Designing a nanobody against a CHCH domain-containing protein

The target is a CHCH domain-containing protein from Mesangiospermae: MGNTVDAAGNPIPTSAVLMAASKHIATRCRDENVAFLKCKKDDPNPEKCLDKGHQVTRCVLSLLKDLHQRCTKEMDAYAGCMYYHTNEFELCRKEQKEFEKACPL

The starting nanobody, numbered sequentially along its chain: EVQLVESGGGLVQAGGSLRLSCAASGRTLIISELGWFRQAPGKERTFVARISVFFGFTYYADSVKGRFTISRDNAKNTVYLQMNSLKPEDTAIYYCAARDYRSTTDEYDYWGQGTQVTVSS

Computed backbone of the complex, before any changes:
């Protein structure tokens, strides 16, 4: 979540941040993601799915803040490693394991 | 080899505003967190505000919530502290601090020399 924000002023996640928390997002925001994907499958009109997309974004941002508050060092280390190595998971396995230990899925 | 340089301190009347800046420099520096601390005369240094570089989340001491805003420049490792509605109790030396993303402790790794803020009644 660099310095880019949405219209409401909330941080927009960077790729390194999203990749570092991808397992937690897939687990904790599953219902929101499924609802959004079903909406997009059933109706390609982007206007029809805006509300469900906002629900996904709110879930993700809430989860990221919760994780950061509970596992600050481990989350920063993993996100930083992913940023430094351009999302190369194999180079950040130690950081990933420490993060997942501090904040289980 | 990392340097933090604070600026923007000074004398201001109660109810006034100041904006502090802190520029971080150094080779191969990936900072995960930037923060402001302050130390009043005869007191221990206390937390004021911090910002997560990767996540953009901000955190504040209760005594400054709603009055102070921490922010960061997108292009630089520069952090700002906008201080509004200043009170005499905010008088202190304000220190900028930074944490390397690889840090294994809860302590900040780098500290500036501080800038004096004096709020007169």
């Amino acid at each position: 979540m660099g310095n880019t924000v949405d219209a409401a002023g909330n941080p927009i996640p960077t790729s390194a941040v999203l990749m570092a928390a991808s397992k937690h997002i897939a687990t904790r925001c599953r219902d929101e993601n499924v609802a959004f994907l079903k909406c997009k499958k059933d109706d390609p009109n982007p206007e029809k799915c805006l509300d469900k997309g906002h629900q996904v974004t709110r879930c993700v941002l809430s989860l990221l803040k919760d994780l950061h508050q509970r596992c600050t060092k481990e989350m920063d280390a993993y996100a930083g490693c992913m940023y430094y190595h351009t999302n190369e998971f194999e180079l950040c396995r130690k950081e990933q394991k420490e993060f997942e230990k501090a904040c289980p899925l | 080899e990392v340097q933090l340089v604070e600026s923007g301190g000074g004398l201001v009347q109660a109810g006034g505003s100041l904006r502090l800046s802190c520029a971080a420099s150094g080779r191969t520096l990936i900072i995960s967190e930037l923060g402001w601390f302050r130390q009043a005369p005869g007191k221990e240094r206390t937390f004021v505000a911090r910002i997560s570089v990767f996540f953009g989340f901000t955190y504040y001491a209760d005594s400054v919530k709603g009055r102070f805003t921490i922010s960061r420049d997108n292009a630089k490792n520069t952090v700002y502290l906008q201080m509004n509605s200043l009170k005499p109790e905010d008088t202190a030396i304000y220190y900028c601090a930074a944490r390397d993303y690889r840090s294994t402790t809860d302590e900040y790794d780098y500290w500036g020399q501080g800038t004096q803020v004096t709020v007169s009644s």

All structures and outcomes here are computed rather than measured, with each effect obtained by comparing modelled interfaces.

1. I30T+R50Y+G56E. In the nanobody's CDR1, Ile30 rests against the target's Tyr84, while in CDR2 Arg50 grazes His68 and Thr72, and Gly56 grazes Gly2 and Pro11. The candidate is a predicted loss, so the starting design remains the parent sequence. It cannot be placed reliably on the target, which leaves the responsible replacement unclear.

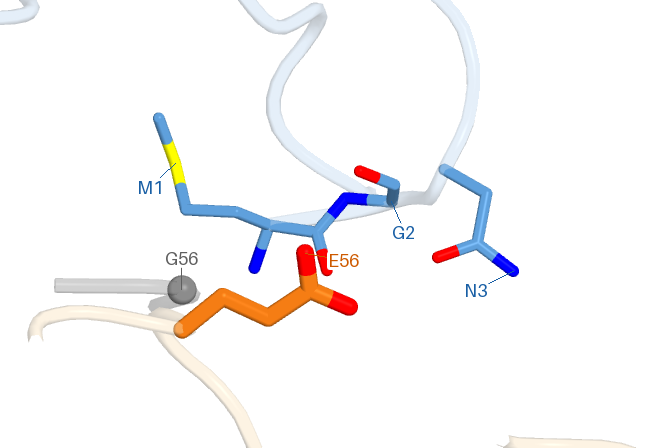
G56E near the target's Met1, Gly2 and Asn3, with the old side chain gray, the new one orange and target residues blue. Here and below, any dashes link polar atoms that lie close in one sampled model; a bond that most other predictions lack is treated as absent in the text.

2. S52K+F57W+T104R. In CDR2, Ser52 only brushes the target's His68 and Asp76, and Phe57 lies against Leu64, Lys65 and His68. Thr104 in CDR3 skims Lys73. This candidate is predicted to bind far more tightly and becomes the parent sequence. Lys52 forms a salt bridge with Asp76 and leans on His68, hydrogen-bonding to it. Arg104 pairs with Glu98, and Trp57 keeps the old ring's partners. The pose also shifts: the binder's Phe54 gains backbone hydrogen bonds with Thr14 but leaves Asp76, its Phe55 leaves Ala79, and its Glu33 moves away from the like-charged Asp76. Matching two target acids with long, basic side chains probably helps, though no replacement is tested alone.

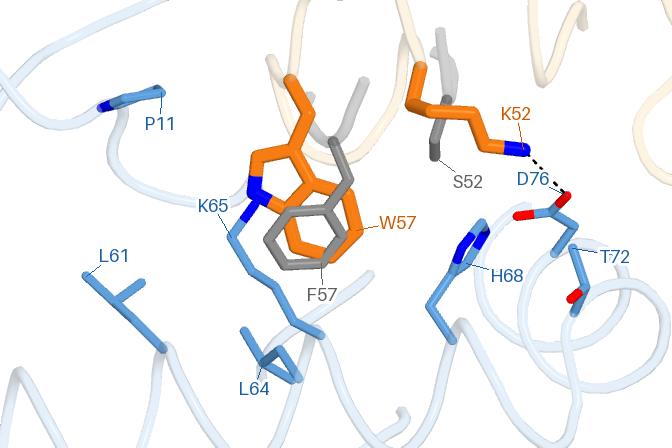
F57W and S52K beside the target's Leu64, Lys65, His68 and Asp76.

3. S32D+Y101I+S103E+T105P. Ser32 in CDR1 sits against the target's Asp76. In CDR3, Tyr101 covers Ala77, Gly80 and Cys81 and shares a backbone hydrogen bond with Ala77, while Ser103 and Thr105 graze Lys73. The predicted effect is strongly negative, and the parent sequence stays. No dependable complex emerges. An acid beside Asp76 could be repelled, and isoleucine may cover the helix less well than a flat ring.

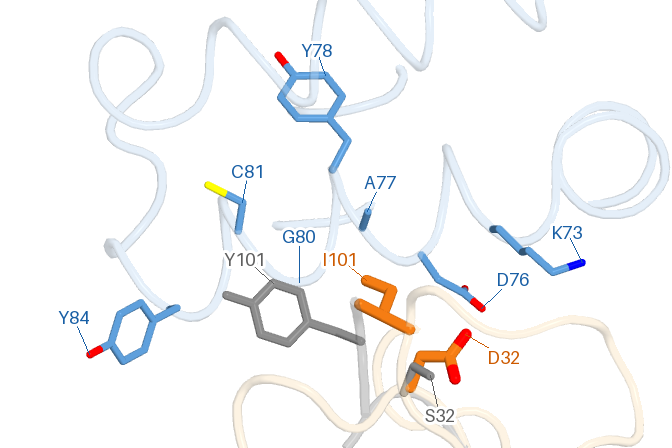
Y101I and S32D laid onto the parent's pose, near the target's Asp76, Ala77, Gly80 and Cys81.

4. I30Q+F55W+W57Y+Y101H. The binder's Ile30 touches the target's Tyr83 and Tyr84, and Phe55 nestles among Val17, His68 and Met75. Trp57 meets Leu64, Lys65 and His68, and Tyr101 spans Ala77, Gly80 and Cys81. The set is predicted to weaken binding greatly and is dropped. The binding mode becomes uncertain. Although all three rings remain aromatic, their size and polarity change, so aromatic character alone may not suffice.

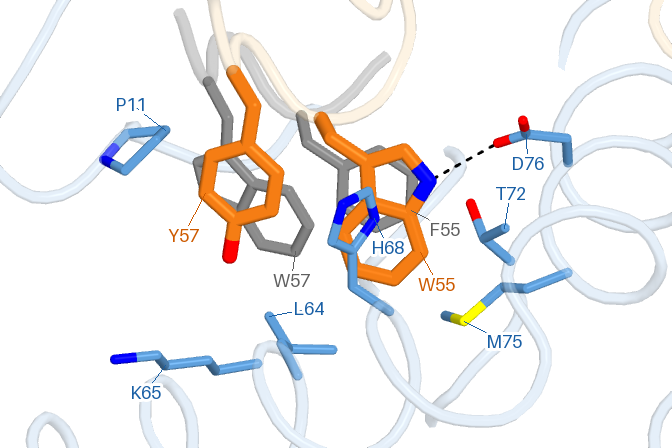
F55W and W57Y with the target's Leu64, Lys65, His68 and Met75.

5. K52L+R104P+T105I. The binder's Lys52 holds the target's His68 and Asp76, Arg104 pairs with Glu98, and Thr105 lightly touches Lys73. A large predicted loss leaves the parent sequence in place. Leu52 merely brushes His68, and Pro104 has no lasting partner. The binder's Asp106 also loses its salt bridge to Lys73, Ser32 leaves Asp76 and Tyr101 leaves Cys81. Ile105 does reach Thr72, and the binder's Arg99 picks up Asp76, but these apparently cannot make up for three broken charge pairs.

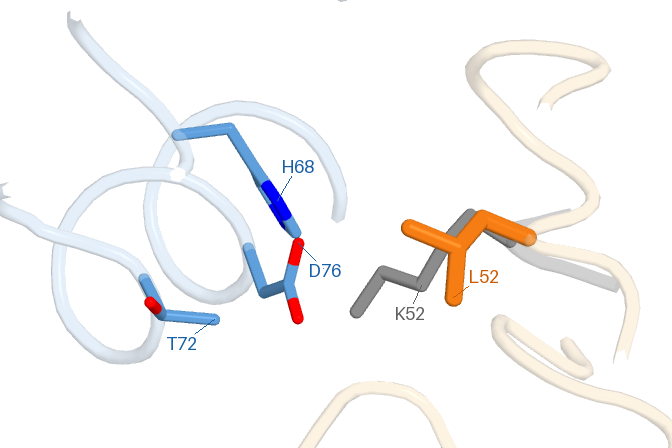
K52L beside the target's His68, Thr72 and Asp76.

6. I51L. Ile51 in CDR2 makes only glancing contact with the target's Asn3. Predicted binding is essentially unchanged, and the replacement is not kept. Leucine grazes Asn3 in the same way, as might be expected for a similar side chain at the margin of the interface.

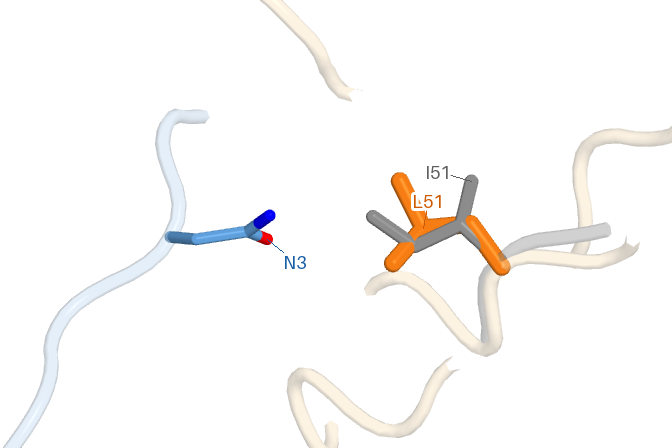
I51L near the target's Asn3.

7. I51H. The same Ile51, just within reach of the target's Asn3, now becomes a polar ring. The predicted effect is neutral, so isoleucine stays. His51 settles against the target's Met1, but a contact with a probably mobile chain end may be worth little.

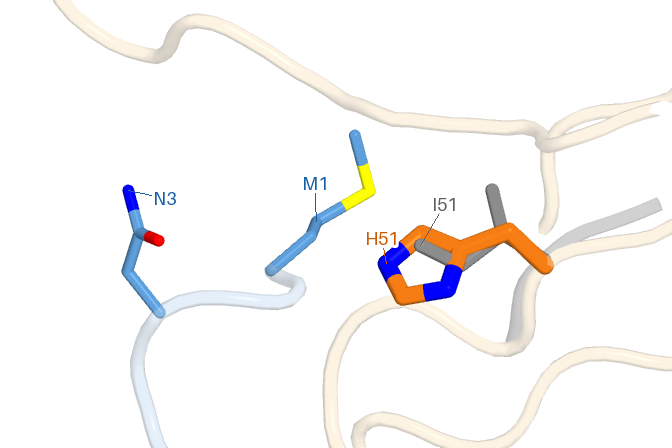
I51H near the target's Met1 and Asn3.

8. T28K+F54N+Y101S+R104T. Thr28 in CDR1 has no regular partner. Phe54 lies on the target's Ala79, Gly80 and Tyr83, with its backbone bonded to Thr14. Tyr101 covers Ala77, Gly80 and Cys81, and Arg104 pairs with Glu98. The candidate is predicted to bind much more weakly and is set aside. Its placement is unreliable. Small residues such as alanine and glycine leave a flat helix surface that suits rings, so removing two rings along with a salt bridge is a plausible cause.

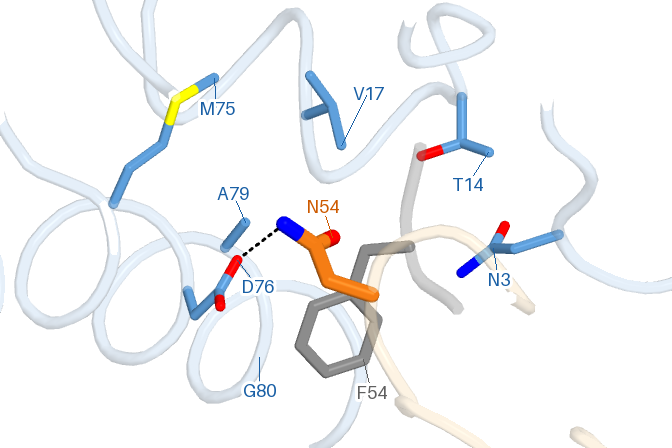
F54N among the target's Thr14, Val17, Ala79 and Gly80.

9. G56P+Y59I+S103R+D106Y. The binder's Gly56 skims the target's Asn3 and Pro11, Tyr59 skims Lys65, and Ser103 skims Lys73, with which Asp106 forms a salt bridge. Here the predicted loss is large, and the parent sequence stands. No trustworthy arrangement is found. Proline may distort CDR2, while removing an acid and adding a base near Lys73 could turn attraction into repulsion.

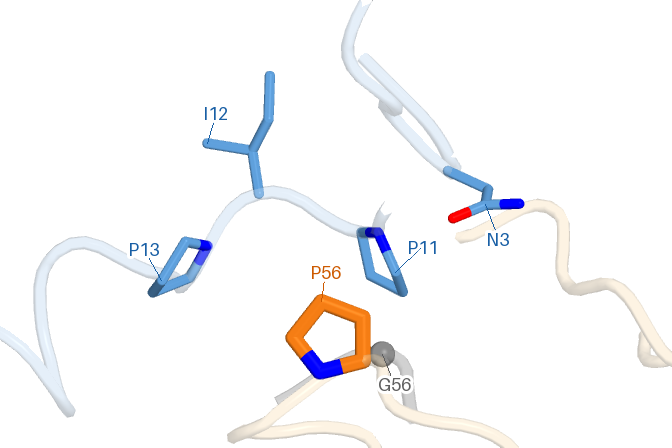
G56P beside the target's Asn3, Pro11, Ile12 and Pro13.

10. L29F+F55Y+G56Y+T105Q. Leu29 in CDR1 has no consistent contact. Phe55 sits among the target's Val17, His68 and Met75, Gly56 brushes Asn3 and Pro11, and Thr105 brushes Lys73. Together the replacements are predicted to strengthen binding, and all four enter the parent sequence. Tyr55 keeps the old contacts and adds a hydrogen bond to Asp76, although the binder's Ser32 leaves that residue. Tyr56 spreads over Asn3, Pro11, Pro13 and Thr14, where proline rings offer a good surface for an aromatic side chain. Phe29 still lacks a partner and Gln105 only grazes Lys73, so the tyrosines are the likeliest contributors, though neither is isolated.

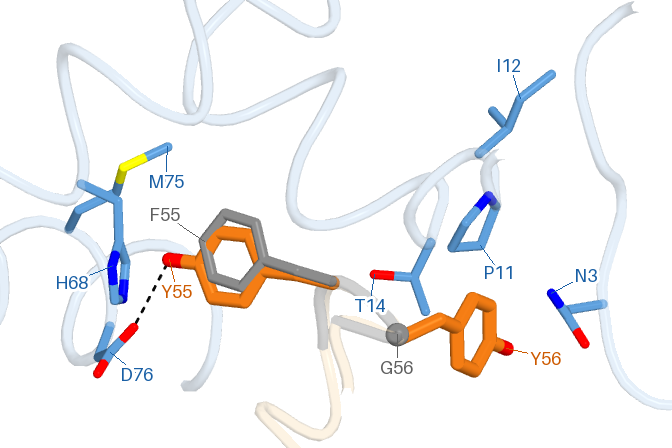
F55Y and G56Y with the target's Asn3, Pro11, Thr14, His68, Met75 and Asp76.

11. I30G. This removes the CDR1 side chain that rests against the target's Tyr83 and Tyr84. The result is a predicted gain, and Gly30 is carried forward. Glycine itself hardly meets Tyr84, but the binder's Phe29 and Phe54 now both lie against that ring, and the backbone of Ile31 hydrogen-bonds to it. The extra room or flexibility probably lets neighbouring residues engage Tyr84 better than isoleucine did.

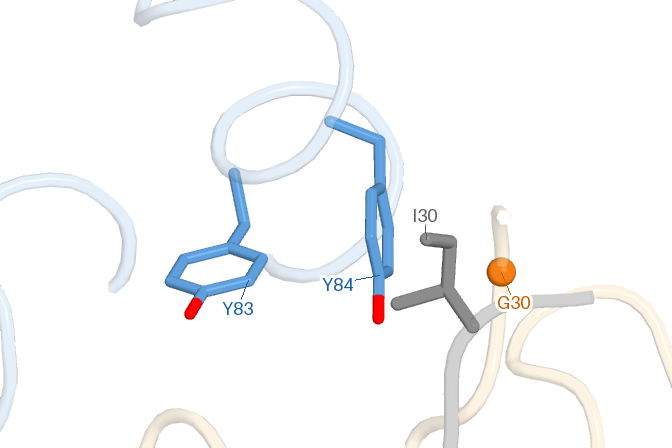
I30G beside the target's Tyr83 and Tyr84.

12. G30E+Y56I+Y101S+Q105E. The binder's Gly30 grazes the target's Tyr84, and Gln105 grazes Lys73. Tyr56 covers Asn3, Pro11, Pro13 and Thr14, while Tyr101 covers Ala77, Gly80, Cys81 and now Tyr84. The predicted effect is sharply negative, so nothing is adopted. The complex is too uncertain to read contacts from, but losing two broad rings and putting a side chain back at position 30 could each contribute.

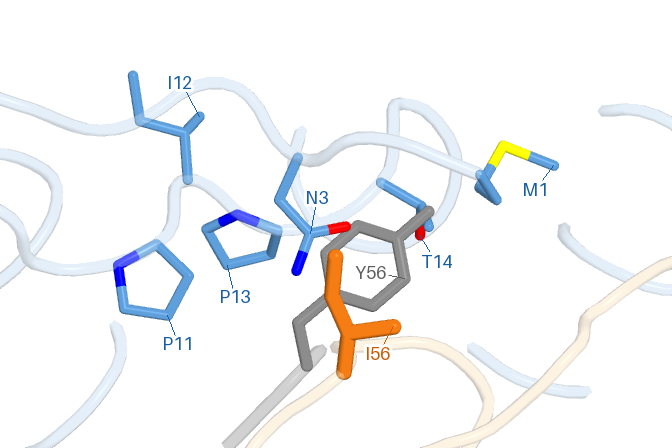
Y56I laid onto the parent's pose, near the target's Asn3, Pro11, Pro13 and Thr14.

13. F29W+Y56D+R104F. The binder's Phe29 touches the target's Tyr84, and Tyr56 lies along the N-terminal loop. Arg104 pairs with Glu98 and makes a backbone hydrogen bond to Lys73. This combination is predicted to bind far more weakly and is discarded. Trp29 reaches both Tyr84 and His85, but Asp56 only skims Asn3, Pro11 and Ile12, and Phe104 just brushes Lys73. The lost loop coverage and polar bonds likely outweigh anything the larger ring adds.

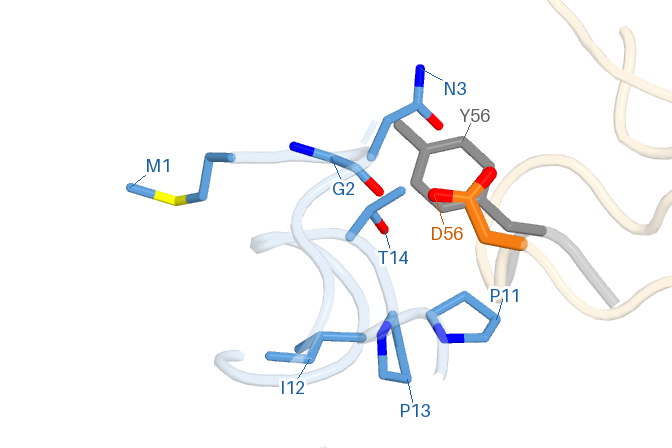
Y56D beside the target's Asn3, Pro11, Ile12, Pro13 and Thr14.

14. F54L. Phe54 in CDR2 spans the target's Ala79, Gly80, Tyr83 and Tyr84, with backbone hydrogen bonds to Thr14. Leucine is predicted to weaken binding, so phenylalanine stays. Leu54 retains the Thr14 bonds and contact with Ala79 and Tyr83, but misses Gly80 and Tyr84. The binder's Ile31 also loses its bond to Tyr84, while Phe29 picks up Tyr83. This single replacement suggests that the ring's reach and flat shape matter beyond simple hydrophobicity.

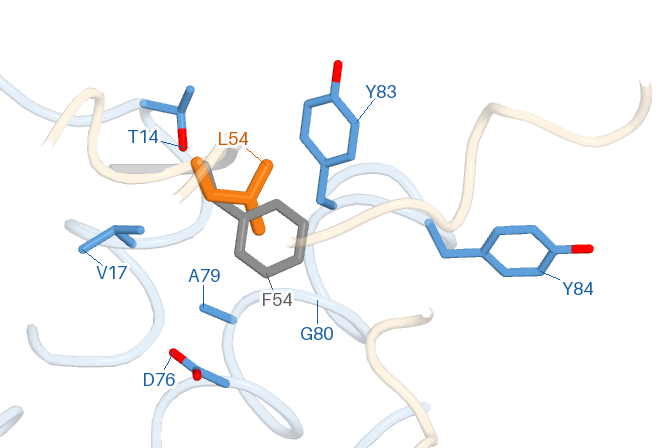
F54L among the target's Thr14, Ala79, Gly80, Tyr83 and Tyr84.

15. F29L+Y55I+Y56G+R104T. Three of these restore starting residues, displacing Phe29 from the target's Tyr84, Tyr56 from the N-terminal loop, and Arg104 from Lys73 and Glu98. The fourth replaces Tyr55, which touches Val17, His68 and Met75 and hydrogen-bonds to Asp76. The outcome is a large predicted loss, and the parent sequence is retained. No convincing complex forms in the prediction, plausibly because so many separate anchors go at once.

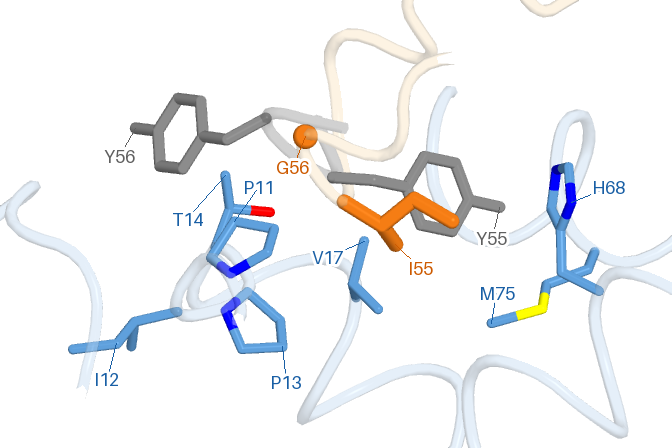
Y55I and Y56G with the target's Pro11, Pro13, Thr14, Val17, His68 and Met75.

16. K52S+Y55K+Y101N. The binder's Lys52 and Tyr55 both engage the target's His68 and Asp76, and Tyr101 lies across Ala77, Gly80, Cys81 and Tyr84. The candidate is predicted to bind much more weakly and is not kept. Its position on the target is unresolved. A lysine at 55 may be a poor substitute for one at 52, since it would put a charge near nonpolar Val17 and Met75, and Asn101 offers less surface than tyrosine.

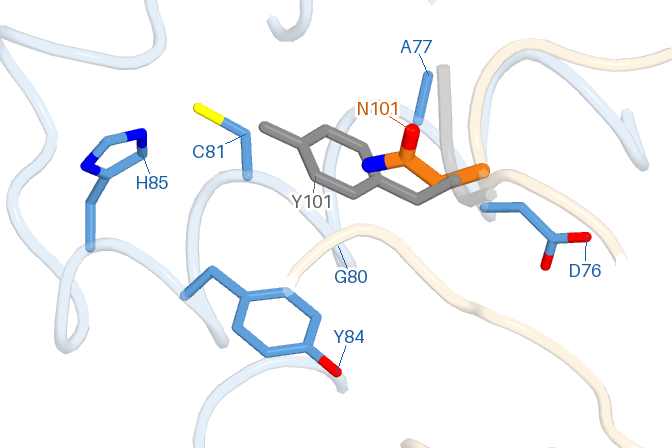
Y101N laid onto the parent's pose, near the target's Ala77, Gly80, Cys81 and Tyr84.

17. K52L+F54S+Y56H+Y59W. All four lie in CDR2. Lys52 holds the target's His68 and Asp76, Phe54 covers the helix from Ala79 to Tyr84, Tyr56 lines the N-terminal loop, and Tyr59 grazes Lys65. The predicted effect is heavily negative, leaving the parent sequence unchanged. There is no reliable pose to inspect. Since even leucine falls short at 54, serine is a likely liability, as is the lost charge at 52.

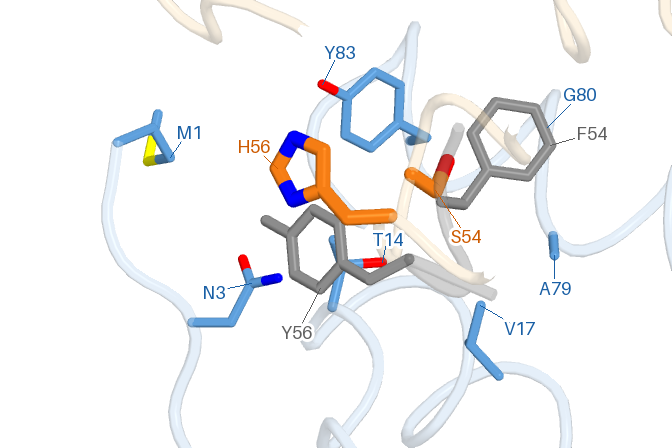
F54S and Y56H laid onto the parent's pose, near the target's Asn3, Thr14, Ala79, Gly80 and Tyr83.

18. G30L+I31Q+D106E. The binder's Gly30 brushes the target's Tyr84, Ile31 bonds to it through the backbone, and Asp106 pairs with Lys73. These replacements are predicted to weaken binding severely and are not adopted. The modelled placement is again doubtful. Leu30 may restore the bulk whose removal helped earlier, though the other two could also contribute.

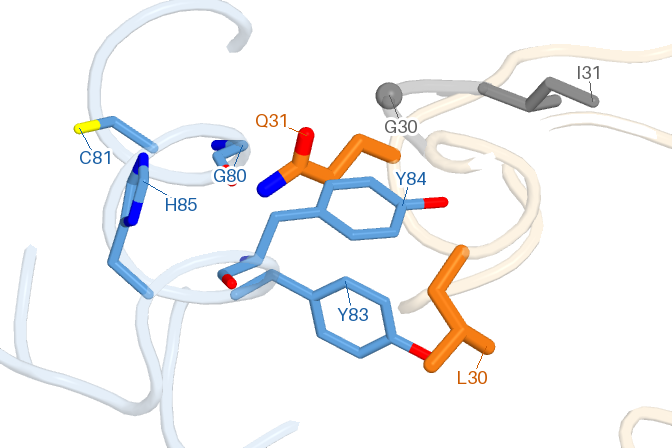
I31Q and G30L laid onto the parent's pose, near the target's Tyr83, Tyr84 and His85.

The best design is candidate 11, which carries L29F+I30G+S52K+F55Y+G56Y+F57W+T104R+T105Q. Its interface is modelled with confidence, and it is predicted to bind far more tightly than the starting nanobody.

Its sequence is: EVQLVESGGGLVQAGGSLRLSCAASGRTFGISELGWFRQAPGKERTFVARIKVFYYWTYYADSVKGRFTISRDNAKNTVYLQMNSLKPEDTAIYYCAARDYRSRQDEYDYWGQGTQVTVSS

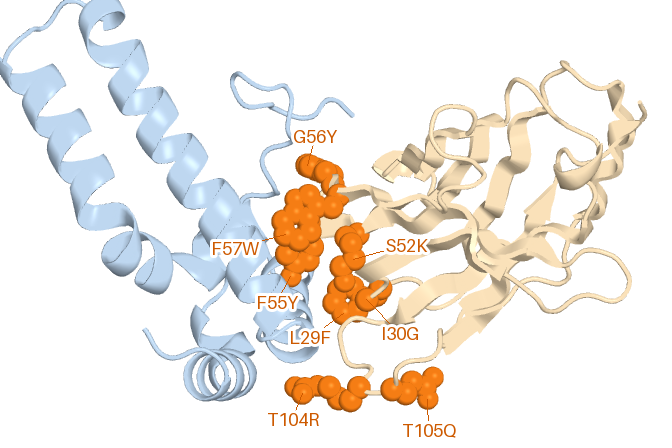
The whole final complex, with the target pale blue, the binder pale orange and side chains that differ from the start as orange spheres.

For this target, the predictions favor a broad aromatic face, mostly from CDR2. The binder's Phe54 and Tyr101 cover the helix around the target's Gly80 and Tyr84. Tyr55 fits among Val17, His68 and Met75 and bonds to Asp76, Tyr56 lies along the proline-containing loop, and Trp57 meets Leu64, Lys65 and His68. In CDR1, glycine at 30 appears to let Phe29 and the Ile31 backbone reach Tyr84.

They also favor complementary charges: the binder's Lys52 for the target's Asp76, Arg104 for Glu98, and Asp106 for Lys73. The binder's Glu33 lies near the like-charged Asp76 in the final complex, and replacing it is untested. Position 51 tolerates both alternatives tried.

The predictions argue against trading the rings for small or aliphatic side chains, breaking the salt bridges, or adding bulk at position 30. Single replacements support this advice only at 30 and 54, and the rest is inferred from combined changes.